# Side-chain swaps in a minibinder against an acetyltransferase

The target is ribosomal protein S18-alanine N-acetyltransferase from *Stomatobaculum*.

Target sequence: MSALPELRPAVAADLEAMAESERRCFPDPWSFRLLSDLLGSPYDSVFVLVSEDTLLGYVNVRVLGDEAELMRIAVVPEERGKRYGLTLLRAGLVEMCARGAEAATLEVRAGNAAAIRLYEKHGFLLAGRRKKYYENPVEDALIYWNRNLSVWKEEVTDA

Starting binder sequence: MEELLKKVKKIYPNLSQKMIRAFKHIVKKHEESGNFSAEEIIKKFKKMYEYQSDFEANHKPPPP

Co-folded model of the target and the binder:
């Protein structure tokens, strides 16, 4: 029985595991250098989901002005189907709101029904399509927008 | 706002609508703070623009 996963901001010690997860998850993986640059970026937030020092997944959101983008969600292949994508998405939405975003966008493979259902349950509405955007296999991207991020505002509790 | 946007468009003539919206947000936040400086606004925007442009040049998938 593994310990409960911990969601926390990424640190430099996570970069090698993140780079390995990129090579395992994506046909066009982000480099170690790009991942390192994200940690120094004033526009990006990166959270990792870890269990006993093992990376389970991560999320990157970017906020430019009052608009956010879901840049990347990754769950390592052997840990899929355990609702970790949901956990990471919600953390990303909370962070987008905390950083002042009023709207968020994302792009997703047109055939990824599970992700689409997840996004639609979290206020994302279909807004467009990019033909043949993805490769391996070739596939359209759907573009989604959530224009009501205020529901993800954290409550401030004064004790 | 419009006059400052014209200055930025002279520096970056082909600003995307996304970057124009981001620029307008920076101006609005500075006006709300009462610490308005055209130089600081442009400096902040230039850093944001250059970061996003570098990312797009190195990691953006090709357009459809």
């Amino acid at each position: 029985m593994s310990a409960l996963p911990e969601l926390r901001p990424a640190v430099a010690a996570d970069l090698e595991a993140m780079a390995e997860s990129e090579r395992r998850c994506f046909p066009d993986p982000w480099s170690f250098r790009l991942l390192s640059d994200l940690l120094g970026s004033p526009y990006d937030s990166v959270f990792v989901l870890v269990s006993e020092d093992t990376l389970l997944g991560y999320v990157n959101v970017r906020v430019l002005g009052d608009e956010a983008e879901l840049m990347r969600i990754a769950v390592v292949p052997e840990e899929r189907g355990k609702r970790y994508g949901l956990t990471l998405l919600r953390a990303g939405l909370v962070e987008m709101c905390a950083r002042g975003a009023e709207a968020a966008t994302l792009e997703v493979r047109a055939g990824n029904a599970a992700a689409i259902r997840l996004y639609e349950k979290h206020g994302f509405l279909l807004a467009g399509r990019r033909k043949k955007y993805y490769e391996n296999p070739v596939e359209d991207a759907l573009i989604y927008w959530n224009r009501n991020l205020s529901v993800w505002k954290e409550e401030v509790t004064d004790a | 706002m419009e006059e400052l946007l014209k200055k930025v468009k002279k520096i970056y003539p082909n600003l995307s609508q996304k970057m124009i919206r981001a620029f307008k947000h920076i101006v609005k936040k500075h006006e709300e703070s009462g610490n308005f400086s055209a130089e600081e606004i442009i400096k902040k925007f230039k850093k944001m623009y250059e970061y996003q442009s570098d990312f797009e040049a190195n990691h953006k998938p090709p357009p459809p």

All structures and outcomes here are computed predictions, untested by experiment.

## Helix 2 and the target's acidic strand

The first variant, R21W+K44R, is predicted to bind far worse than the starting design, which remains the parent. Binder R21 forms a salt bridge with target E67 that tryptophan cannot make, while binder K44 only grazes target Y43. The lost charge is the likelier cause, but the swaps come together and the variant cannot be placed reliably.

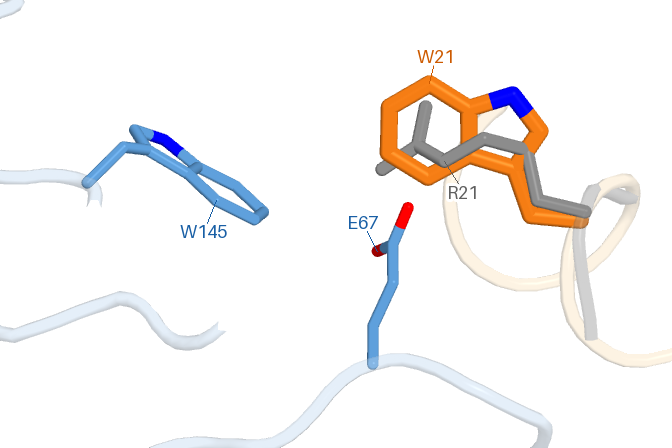
R21W laid onto the parent's pose, with the old side chain gray, the new one orange, and target E67 and W145 blue. Only one of the repeated predictions is pictured each time, with dashes for its possible hydrogen bonds; some don't hold up in repeat predictions, and the text doesn't count them.

Predicted binding strength for H25Y+K47P is higher, and this variant becomes the parent. Binder Y25 rests against target loop residues G65 and D66, as histidine did, and position 47 in helix 3 still just brushes target Y43. The pose shifts, with binder Y51 gaining packing against target D44 and losing a hydrogen bond to target S41. The larger ring may cover the loop better, or proline may reshape the helix.

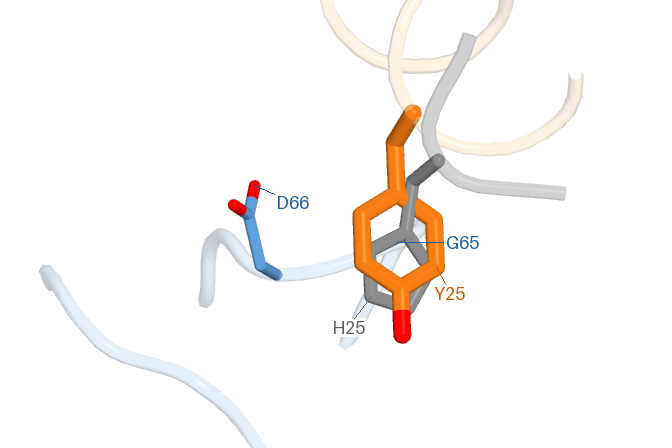
H25Y beside target G65 and D66.

The modelled outcome of R21K+P64F is a much less stable complex. Binder K21 loses the salt bridge and only skims target E67 and W145, while F64 in the binder's tail gains contact with target R130 and I143 in a shifted pose. Charge alone may not replace arginine's broad guanidinium group, though the tail swap could also be responsible.

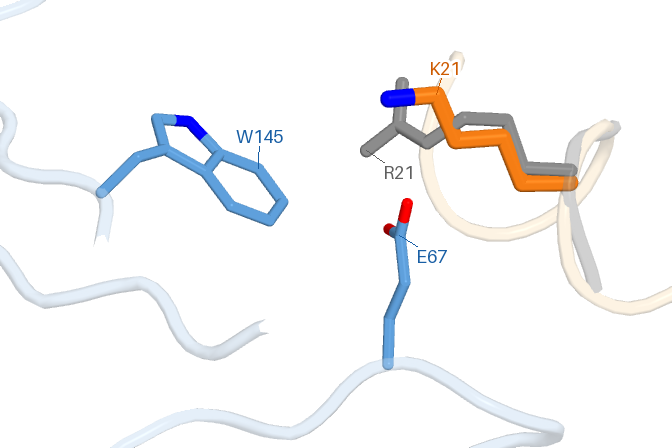
R21K near target E67 and W145.

The expectation for K18R+R21E is that it greatly weakens binding. In the parent, K18 lies against target L64 and pairs with target E69, while R21 pairs with target E67. The variant has no dependable pose, but a glutamate facing this acidic strand would plausibly be repelled.

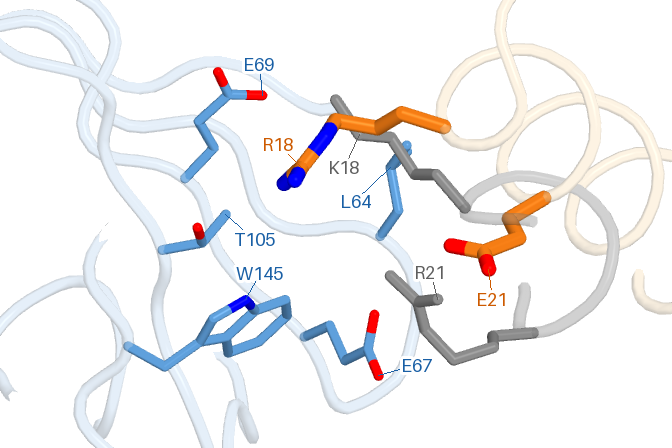
K18R+R21E with target L64, E67, E69, T105 and W145.

## Helix 3, the tail and the supporting fold

When H59I is introduced into the parent, predicted binding is sharply weakened. Binder H59, in the loop after helix 3, touches target L34 only lightly, and the variant's placement is uncertain. So slight a contact does not explain the loss.

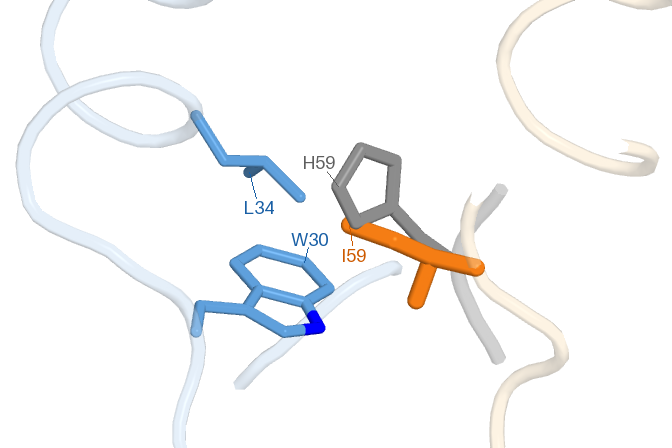
H59I laid onto the parent's pose, near target W30 and L34.

The Y51Q+P63Y variant is expected to bind less avidly than the parent. Binder Q51 still lies against target S41 and Y43 but loses tyrosine's packing and hydrogen bonds with target D44 and R62. Binder position 63 makes no lasting contact either way, which points tentatively to position 51.

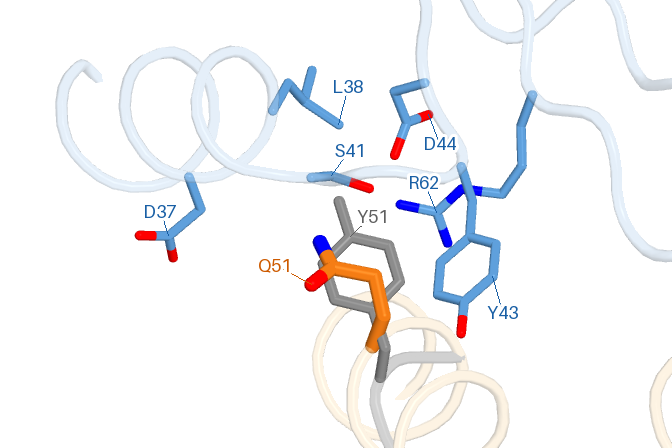
Y51Q among target D37, L38, S41, Y43, D44 and R62.

The takeaway for P62E is that predicted binding deteriorates. Binder P62 scarcely reaches target D28, whereas glutamate forms backbone hydrogen bonds with target M71 and R72, a salt bridge with R109 and packing against Y134. Its binder neighbors K60 and P61 gain contacts too. These gains do not explain the result, although losing proline's rigidity may make the tail costlier to order.

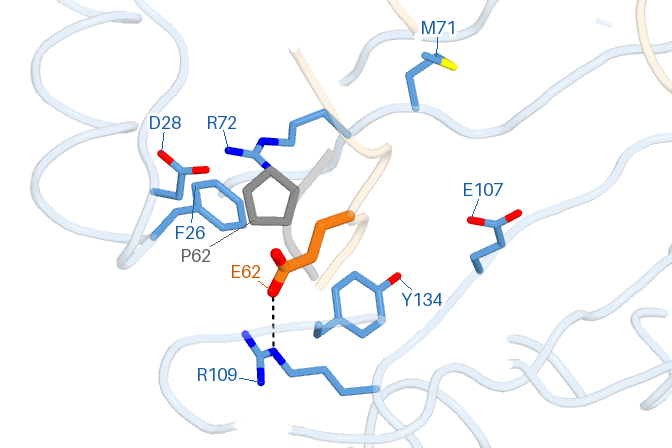
P62E with target D28, M71, R72, R109 and Y134.

Computed binding strength for V8A is lower than for the parent. Neither side chain at this helix 1 position makes sustained contact with the target, so the effect is presumably indirect, perhaps through looser packing within the binder.

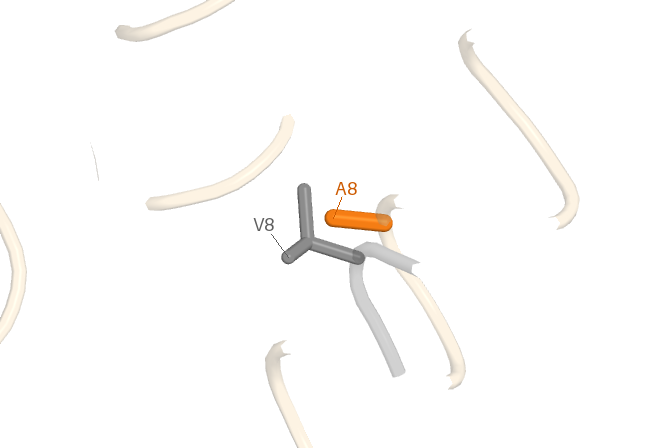
V8A, with no target residue close enough to be drawn.

The predicted outcome of M48V+P63Y is a strongly destabilized complex, with no trustworthy pose. Binder M48 packs against target Y43 and L64 and makes a backbone hydrogen bond to Y43, and short, branched valine may be unable to span both residues. P63Y also appears in the milder Y51Q+P63Y loss, which casts suspicion on M48V without isolating it.

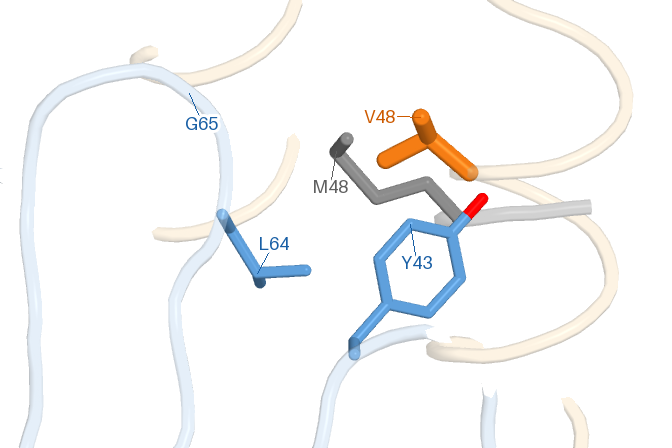
M48V beside target Y43, L64 and G65.

The prediction for K44E+Y51V is that it strengthens binding, and both swaps pass into the parent. Binder V51 keeps only the packing against target Y43, which binder E44 now brushes. Elsewhere, binder K60 gains contact with target Y133, and binder F55 loses contact with target R62. Tyrosine's hydrogen bonds thus appear dispensable in this variant. A small nonpolar group may suit position 51 better than polar glutamine, or the charge reversal at 44 may supply the gain.

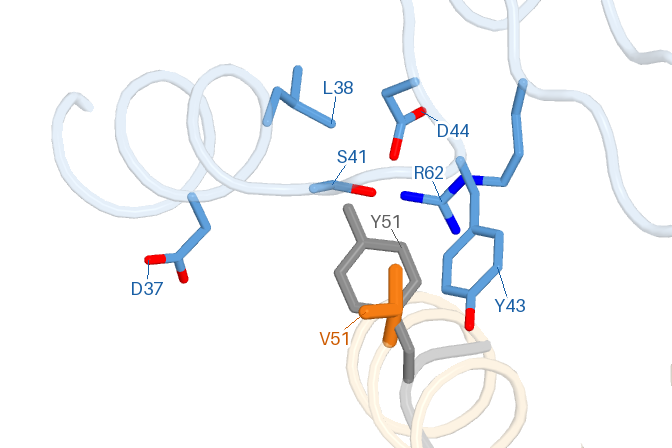
Y51V among target D37, L38, S41, Y43, D44 and R62.

When Y25Q+K60E enters this parent, modelled binding is greatly weakened and no reliable pose emerges. One swap removes the ring covering target G65 and D66. The other replaces a lysine that rests on target Y133 and hydrogen bonds to its backbone. Either loss could matter.

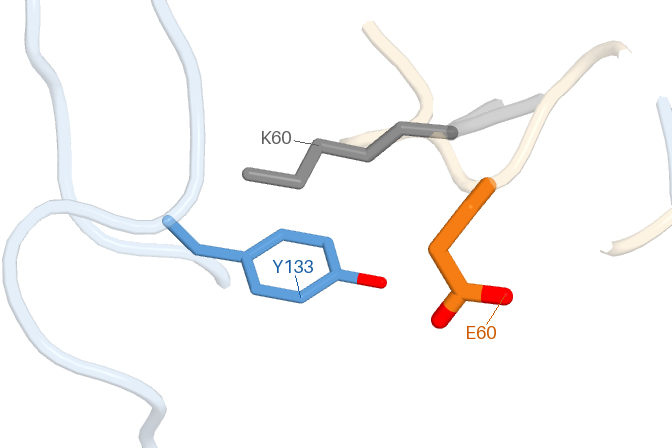
K60E beside target Y133.

The P62E variant of the current parent is expected to bind far less avidly. Proline has no persistent contact here, and glutamate again engages target M71, R72, R109 and Y134, while binder K18 slips off target L64. In both backgrounds, a richer set of tail contacts accompanies a poorer prediction.

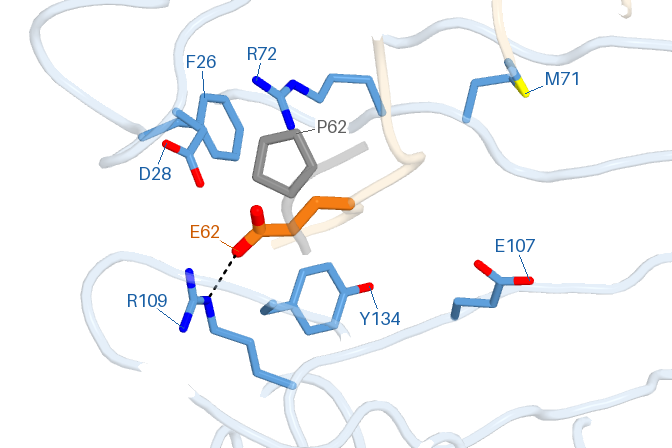
P62E near target M71, R72, R109 and Y134.

The takeaway for H59L+K60Y is that predicted binding deteriorates severely. In this parent, H59 hydrogen bonds to target W30 and leans on target L34, while K60 holds target Y133. The variant cannot be positioned with confidence. Together with H59I, it suggests that aliphatic side chains suit position 59 poorly, though K60Y may contribute.

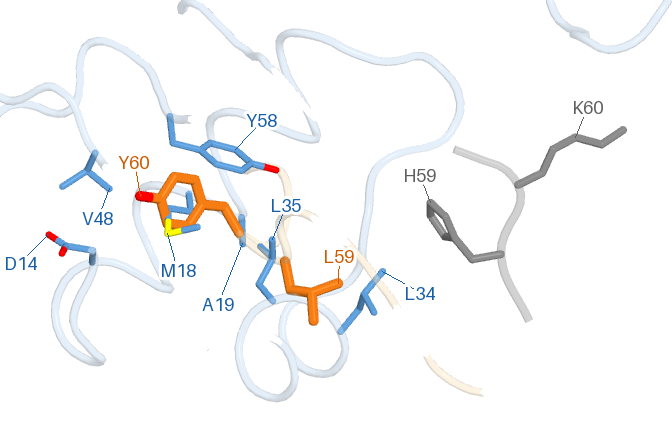
H59L+K60Y laid onto the parent's pose, with target residues including M18, L34, L35 and Y58.

## The target's helix and the loops around the site

Predicted binding strength for D54K is higher, making this variant the parent. Binder D54 in helix 3 sits near the like-charged target D37, and lysine turns that repulsion into a salt bridge. This apparently outweighs both its closeness to the positive target R33 and the loss of binder K60's contacts with target Y133 as the pose shifts.

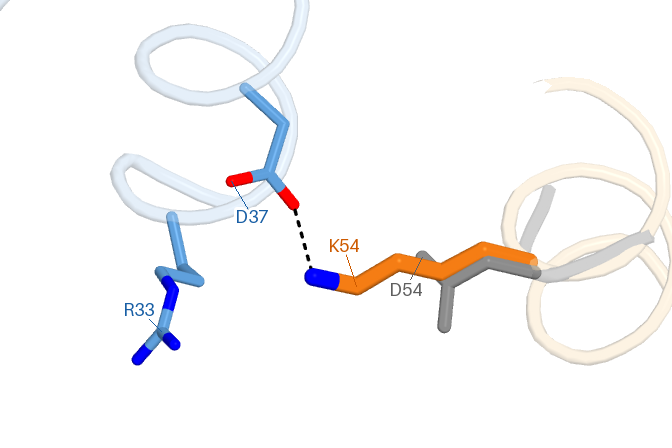
D54K with target R33 and D37.

The computed outcome of Y25H+P47K, which restores two starting residues, is a less stable complex. Both positions keep their contacts, but the pose moves: binder A22 gains contact with target L64 as binder K18 loses it, and binder F55 regains target R62. The reversal supports the Y25 and P47 pair without separating their contributions.

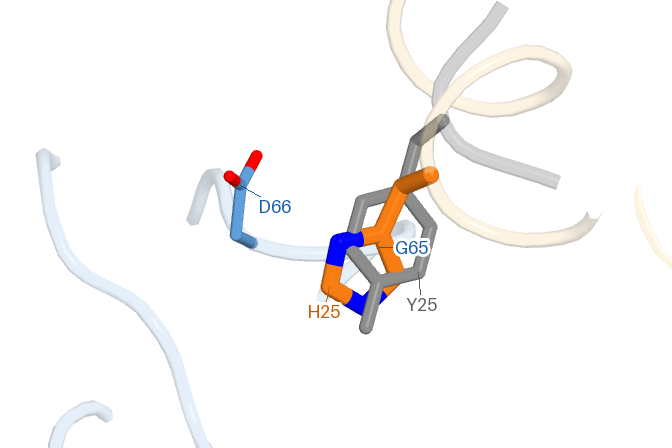
Y25H beside target G65 and D66.

P61S+P62G is expected to weaken binding. Binder P61 rests on target Y133, whereas serine hydrogen bonds to target E69, E107 and Y134 and touches M71. Binder G62 adds backbone hydrogen bonds with target M71 and R72. In the shifted pose, binder K18 leaves target L64 and pairs with target E107, close to the positive R130. As with P62E, a more flexible tail may cost more than its new bonds repay.

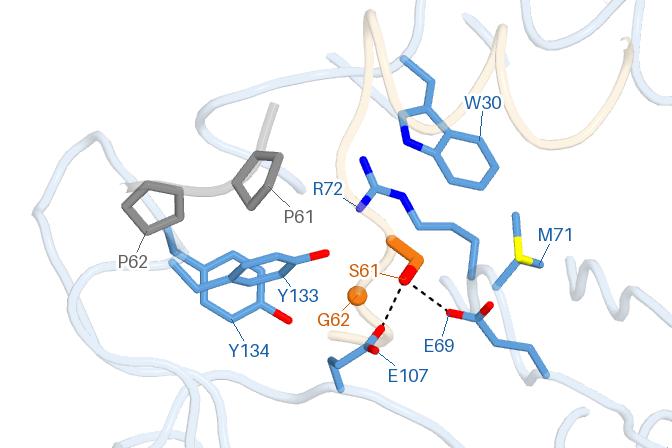
P61S+P62G, with the old binder laid onto the new pose, near target E69, M71, R72, E107, Y133 and Y134.

## The whole interface

The best design carries H25Y+K44E+K47P+Y51V+D54K. It is predicted to bind far better than the starting design, and its interface is modelled with confidence.

Final binder sequence: MEELLKKVKKIYPNLSQKMIRAFKYIVKKHEESGNFSAEEIIKEFKPMYEVQSKFEANHKPPPP

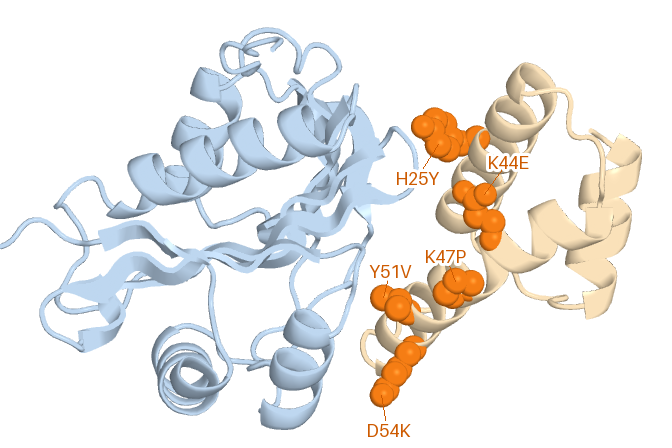
The final complex, with the target pale blue, the binder pale orange and side chains that differ from the start as orange spheres.

On binder helix 2, the predictions favor positive residues facing the acidic strand, with K18 at target E69 and R21 at target E67. They also favor the aromatic Y25 over target G65 and D66, tested together with P47.

On helix 3, the favored face is largely nonpolar. Binder M48 spans target Y43 and L64, and V51, introduced with E44, meets target Y43. Lysine is preferred to aspartate at binder position 54, opposite target D37. Binder F55 covers target W30, L34 and M71, and binder Q52 hydrogen bonds to target R62, although neither is tested by a swap.

In the binder's tail, the predictions favor keeping H59 and the prolines, with P61 against target Y133. They argue against replacing binder R21, shortening M48 or V8, making position 59 aliphatic, or trading tail prolines for extra polar contacts.